Q: The target is an archaeal CRM domain-containing protein: MKPIKKFQIGKNGLTKSFIEQVKNYFDKSGSELVKVEILKSCCRDKKKAREIGDELAAGLGKNFTYKLVGYVLAVRRWRRAVRG

The starting binder is a nanobody, numbered sequentially rather than by an antibody scheme: QVQLVETGGGLVQPGGSLRLSCTASGFSFSFYAMNWVRQAPGKGLEWLSGIYGLGIVIYYADSVKGRFTISRDNAKNTLYLQMNSLQPDDTAVYFCAKSKSAGPKGPGAIGAMAYWGQGTQVTVSS

Predicted structure:
Amino acid sequence: MKPIKKFQIGKNGLTKSFIEQVKNYFDKSGSELVKVEILKSCCRDKKKAREIGDELAAGLGKNFTYKLVGYVLAVRRWRRAVRG
Amino acid sequence: QVQLVETGGGLVQPGGSLRLSCTASGFSFSFYAMNWVRQAPGKGLEWLSGIYGLGIVIYYADSVKGRFTISRDNAKNTLYLQMNSLQPDDTAVYFCAKSKSAGPKGPGAIGAMAYWGQGTQVTVSS
């Protein structure tokens, strides 16, 4: 069982370069799942965490979704475009 | 209370450029997707462009892609629309609009927009 790649979002928040980093990882690794931890230095607000997830998934592409558990985004790549 | 105020409209010649601004107050601007929508004389609403709250993910209608640029300055609570290569059929009242939810709304979801500005007139004529 291979470990799930983990990324962190800190005081700089979600950035274009972070989205590109995650997309490059998906493209190169063939992985279908990563975890993105939203650190306290970024935010302590569930609405903000959900917005980060929404914009991250949108920036990755139509075939990406996420699930927010606590302050961790489980980001999944699908073979086909998904709505949302 | 939510307020959106559009400015920057006016009369321009075909091929000209214009920059619209929308100043927002009464809500946490950076949490919400913002949109530009226009209404030409005697016509329905046409969604033009949307931008996610953090300003990273942006969408355009095909009719304006390449000519119009949406942006936002969250420090100034201001949404912008840079319009280039304007033509007479771009003549319309231009509105900025805010979604109801904290998360982004997909483009073209005019019915899901909760708050609208009063609009600014753009006229493209010789």
């Amino acid at each position: 069982m291979k470990p799930i790649k983990k990324f962190q979002i800190g005081k700089n928040g979600l950035t274009k370069s972070f989205i590109e980093q995650v997309k490059n990882y998906f493209d190169k690794s063939g992985s279908e799942l990563v975890k993105v931890e939203i650190l306290k230095s970024c935010c302590r607000d569930k609405k903000k965490a959900r917005e980060i997830g929404d914009e991250l998934a949108a920036g990755l592409g139509k075939n990406f979704t996420y699930k927010l558990v606590g302050y961790v985004l489980a980001v999944r790549r699908w073979r086909r475009a998904v709505r949302g | 209370q939510v307020q959106l105020v559009e400015t920057g409209g006016g009369l321009v010649q075909p091929g000209g450029s214009l920059r619209l601004s929308c100043t927002a107050s009464g809500f946490s601007f950076s949490f919400y997707a913002m949109n530009w929508v226009r209404q030409a004389p005697g016509k329905g609403l046409e969604w033009l462009s949307g931008i996610y709250g953090l300003g990273i993910v942006i969408y355009y209608a095909d009719s304006v892609k390449g000519r119009f640029t949406i942006s936002r300055d969250n420090a100034k609570n201001t949404l912008y629309l840079q319009m280039n290569s304007l033509q007479p059929d771009d003549t319309a009242v231009y509105f900025c609009a805010k979604s109801k939810s904290a998360g982004p709304k997909g483009p073209g979801a005019i019915g899901a927009m909760a708050y609208w500005g009063q609009g600014t007139q753009v006229t493209v004529s010789s």

Where do they meet?

A: At a mostly helical site, spanning target residues L14 to I19 and D45 to G59. The binder's CDR2 sits around target E55, while CDR1 reaches target K48. All structures and effects here come from comparing computed models, not from measurements.

Q: Binder G53 only grazes target E51 and E55. Assume G53N is introduced. Is binding predicted to drop?

A: No, it's predicted to stay level. Asparagine also brushes target L14 and K48, apparently too lightly to matter. Glycine stays.

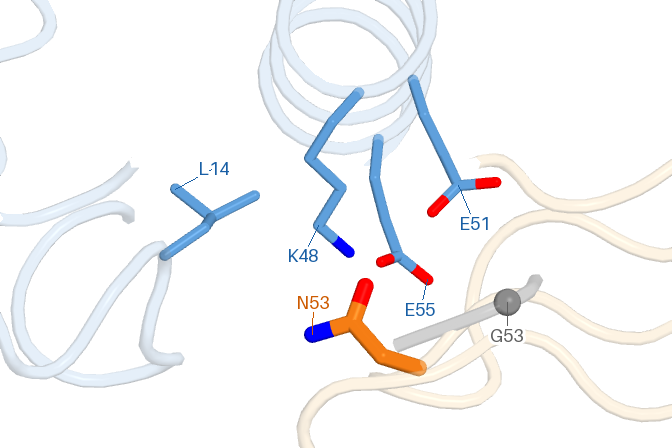
G53N, with the old residue gray, the new one orange, and target L14, K48, E51 and E55 blue. These views use one predicted model apiece and draw its polar contacts as dashes; the description keeps to bonds found in a majority of the models.

Q: Binder F31, in CDR1, rests against target K48. Where does the F31H mutant stand relative to the best design so far?

A: About level in predicted binding, so it isn't kept. Histidine leans on target E51 instead, probably an even trade.

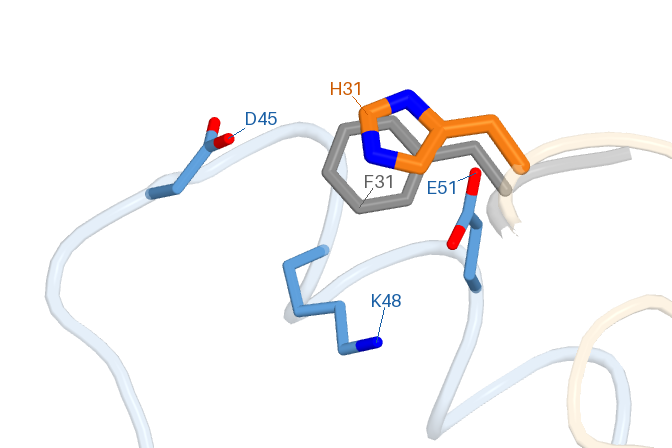
F31H with target D45, K48 and E51.

Q: Binder V57 lies against target E55 and A58, and its backbone hydrogen-bonds to E55. Should I worry that V57P might wreck binding?

A: Yes, binding is predicted to worsen sharply, and no reliable pose emerges. Proline lacks a backbone NH and restricts the loop's shape, which probably disrupts the bond to E55.

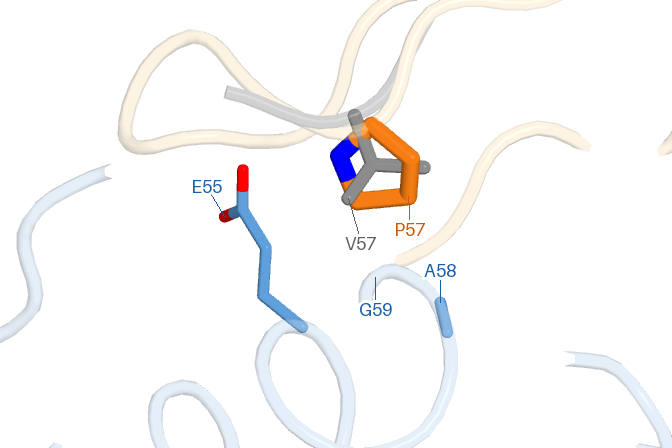
V57P laid onto the earlier design's pose, with target E55, A58 and G59.

Q: Binder I56 touches target L14, T15 and K16, with a backbone hydrogen bond to E55. With I56R, would the complex be more or less stable?

A: Far less stable, by prediction, and the binder can't be placed with confidence. Arginine likely spoils a nonpolar contact while bringing positive charge near target K16.

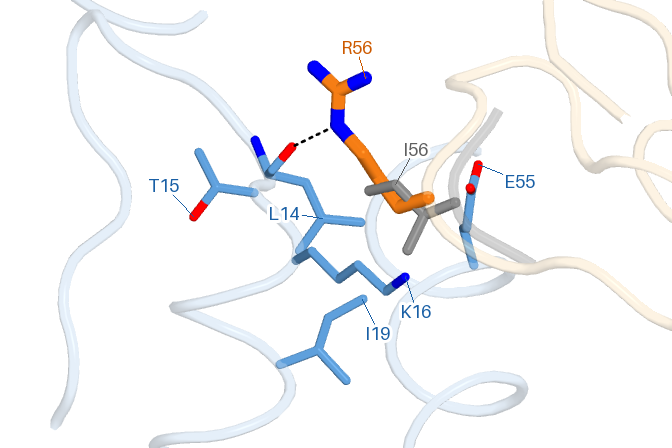
I56R with target L14, T15, K16, I19 and E55.

Q: Binder G55 also hydrogen-bonds to target E55 through its backbone. Is binding enhanced by G55P?

A: No, predicted binding is greatly diminished, with no dependable pose. Proline removes the backbone NH and may not fit the turn that glycine makes.

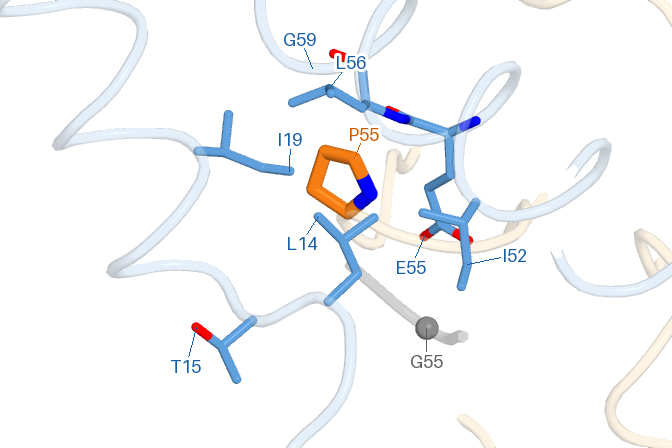
G55P laid onto the earlier design's pose, with target L14, T15, I19, I52, E55, L56 and G59.

Q: Assume that same glycine is replaced through G55N. Is binding predicted to drop?

A: Yes, steeply, and the pose is again uncertain. Asparagine has a backbone NH, so losing that donor can't be the whole explanation at this position.

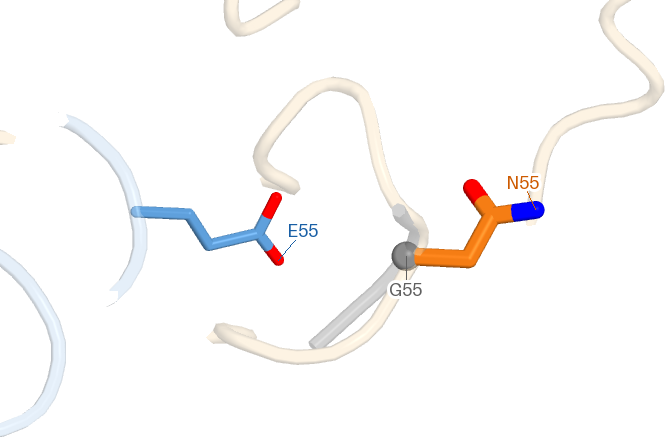
G55N with target E55.

Q: And where does G55H, at the same backbone contact, stand against the best design so far?

A: Far behind in predicted binding, with no trustworthy placement. The turn may need glycine's unusual backbone angles, or have little room for a side chain.

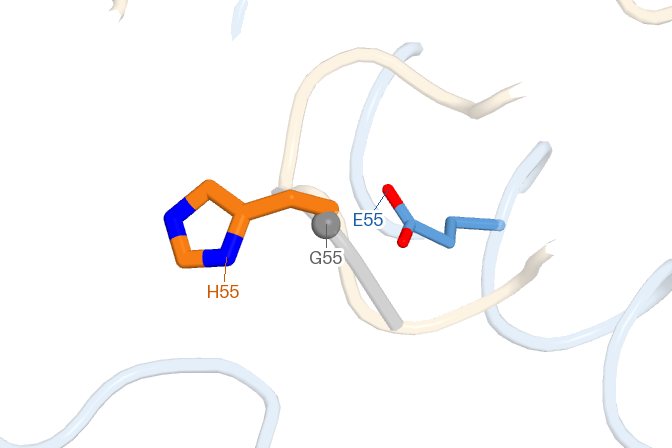
G55H with target E55.

Q: Binder L54 nestles against target L14, I52 and E55, and its backbone bonds to E55. I'm worried L54S might wreck binding. Should I be?

A: No, it's predicted to enhance binding, and this mutant becomes the best design so far. Serine gives up leucine's packing but keeps the backbone bond and adds a side-chain hydrogen bond to target E55. Binder G53 also gains a backbone bond to target E51. A small hydroxyl suits a carboxylate, and may let the loop settle closer.

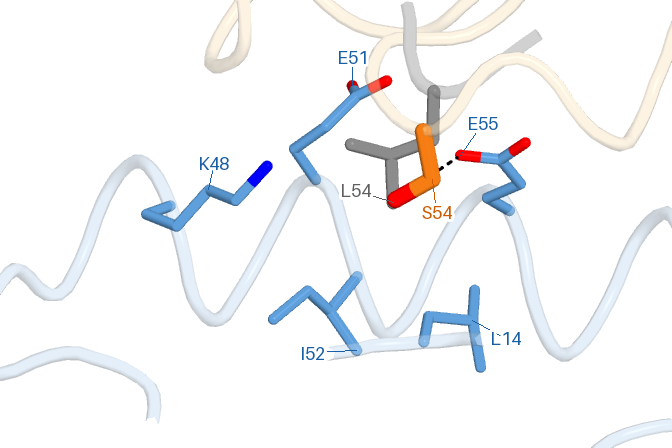
L54S with target L14, K48, E51, I52 and E55.

Q: Binder K105, in CDR3, makes no lasting contact with the target. If K105R joined L54S, would the complex be more or less stable?

A: About equally stable in the models, so lysine stays. Arginine carries the same charge and finds no steady partner either.

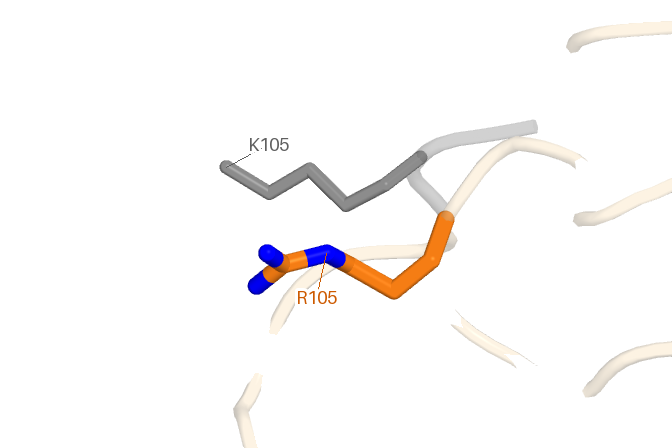
K105R, with no target residue close enough to draw.

Q: With S54 in place, binder F31 rests on target D45 and K48. Is binding enhanced by F31H now?

A: No, predicted binding is essentially unaltered, and F31 remains. Histidine keeps both contacts, while binder Y32 meets target K47 and binder A102 meets target D54. Those additions bring no clear benefit.

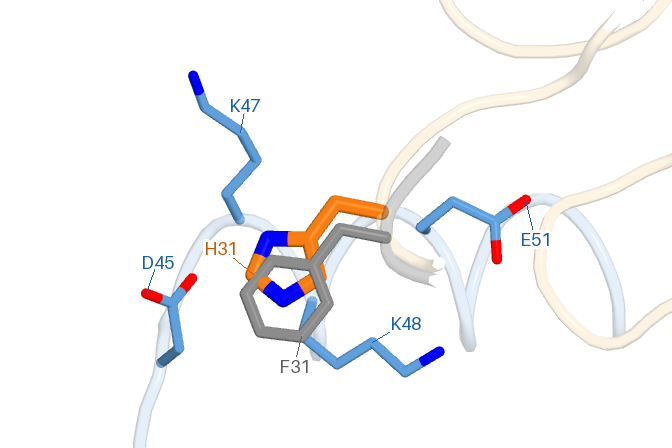
F31H with target D45, K47, K48 and E51.

Q: Binder A33, in CDR1, skims target E51, and binder S54 bonds to target E55 through backbone and side chain. Assume A33R and S54N go in together. Is binding predicted to drop?

A: Yes, a long way. Both positions keep their contacts, but the binder shifts on the target. Extra bulk may be responsible, though neither mutation can be blamed alone.

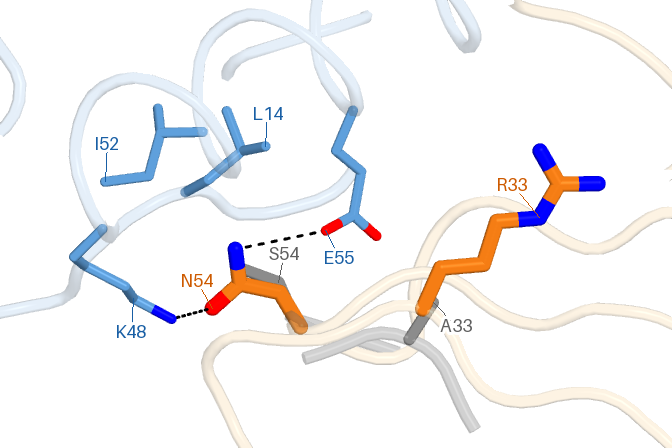
S54N and A33R with target L14, K48, I52 and E55.

Q: Binder G55 still has its backbone bond to target E55. Where does G55R stand relative to the best design so far?

A: Behind it in predicted binding. The backbone bond survives, so the contacts don't explain the loss. A turn that prefers glycine would fit this mutant and the proline, asparagine and histidine ones.

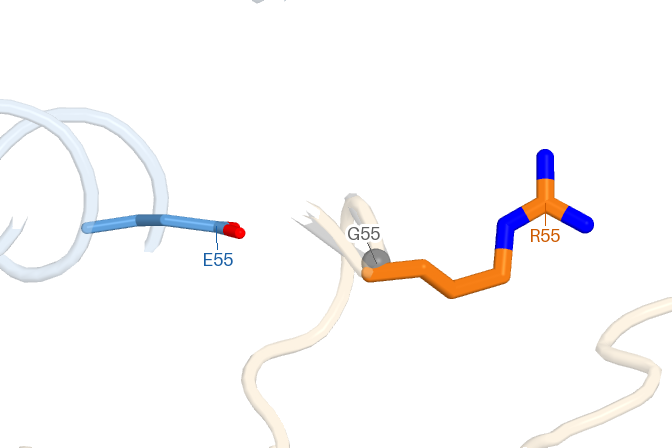
G55R with target E55.

Q: Binder F31 lies against target D45 and K48, while binder S99, in CDR3, has no regular target partner. Should I worry about F31N with S99Q?

A: No, binding is expected to improve, and both are carried forward alongside L54S. N31 hydrogen-bonds to target D45 and sits against K47 and K48, while Q99 makes no steady contact. A polar amide plausibly suits this charged patch better than a phenyl ring, but an indirect contribution from S99Q can't be excluded.

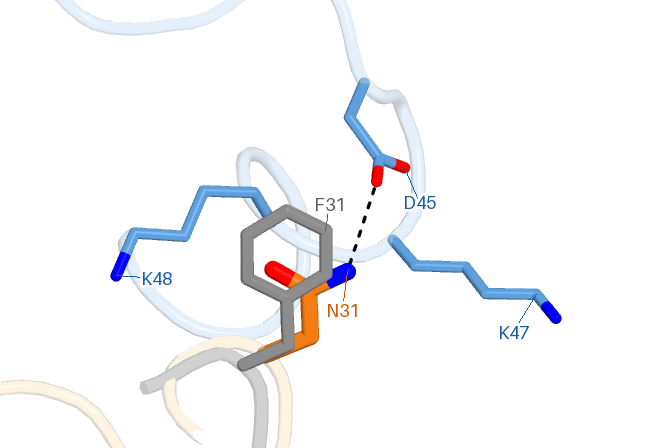
F31N with target D45, K47 and K48.

Q: Binder V57 still touches target E55 and A58. If V57Y went in, would the complex be more or less stable?

A: Much less stable, as modelled. Tyrosine keeps the packing and backbone bond at target E55, but trades A58 for I19 and G59. Binder I56 gains packing against target E55, and binder N31 loses target K47. The large ring may nudge the binder out of its best fit.

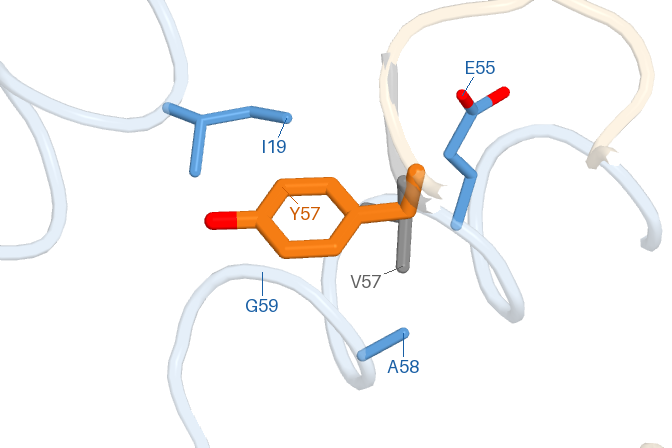
V57Y with target I19, E55, A58 and G59.

Q: Binder I56 covers target L14, T15, K16 and I19, and binder V57 covers target E55 and A58. Both backbones bond to E55. Is binding enhanced by I56Y with V57L?

A: No, it's predicted to be greatly diminished, leaving no credible pose. Isoleucine and valine both branch next to the backbone, and that shape may matter here, though the two effects can't be separated.

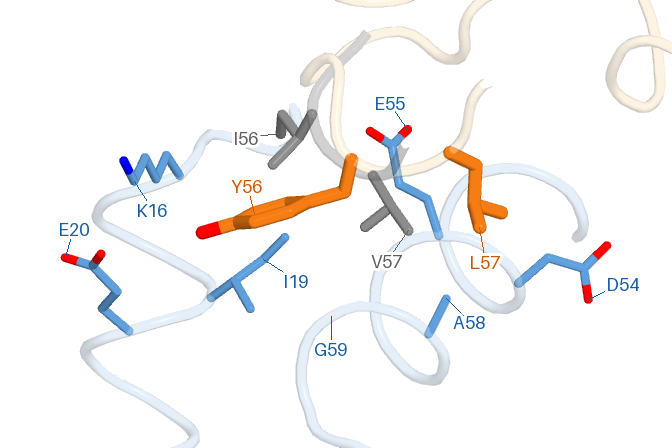
I56Y and V57L with target K16, I19, E20, D54, E55, A58 and G59.

Q: Binder P104, in CDR3, has no persistent target contact. Assume P104G is introduced. Is binding predicted to drop?

A: No, it's predicted to rise, and the mutation is kept. Glycine itself only brushes target D54, but binder G103 gains a backbone hydrogen bond to target E51. Binder A102 now meets target K47, and binder S54 meets target L14. Removing proline's rigid ring probably lets CDR3 settle against the helix.

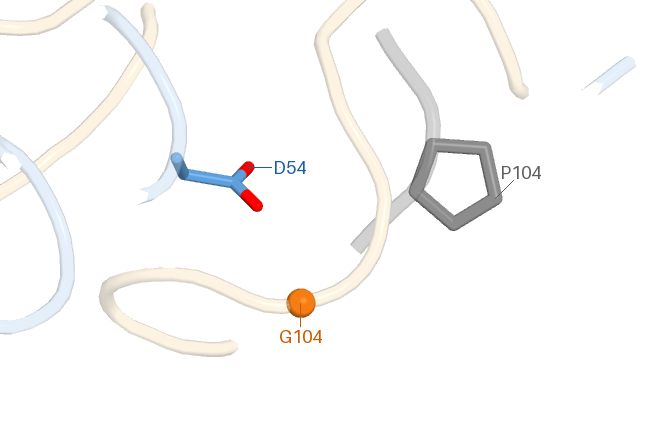
P104G, with the old binder laid onto the new pose and target D54 drawn.

Q: Which design is best overall?

A: The one carrying F31N, L54S, S99Q and P104G. It is predicted to bind far better than the start, and its interface is modelled with confidence: QVQLVETGGGLVQPGGSLRLSCTASGFSFSNYAMNWVRQAPGKGLEWLSGIYGSGIVIYYADSVKGRFTISRDNAKNTLYLQMNSLQPDDTAVYFCAKQKSAGGKGPGAIGAMAYWGQGTQVTVSS

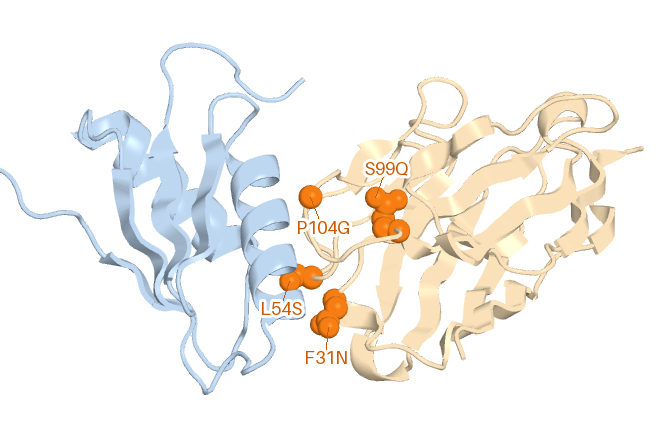
The final complex, with the target pale blue, the binder pale orange and the side chains that differ from the start as orange spheres.

Q: So what does this target want from a binder?

A: The predictions favor a CDR2 whose backbone, from 54 through 57, hydrogen-bonds to target E55. That goes with a small hydroxyl at binder position 54, glycine at 55, and the branched, nonpolar I56 and V57 against target L14 to I19 and A58 respectively. Binder Y52 adds packing against target D54, E55 and A58, though no mutant tests it.

Around that core, they favor a small polar amide at binder 31 facing target D45, K47 and K48, a preference seen only together with Q99. They also favor flexibility at binder 104, with A102 reaching target K47. Backbone bonds complete the site, from binder G53 and G103 to target E51 and from binder S30 to target K48.

They disfavor replacing binder G55, putting arginine at 56, or putting proline or tyrosine at 57, as well as the pairs A33R with S54N and I56Y with V57L.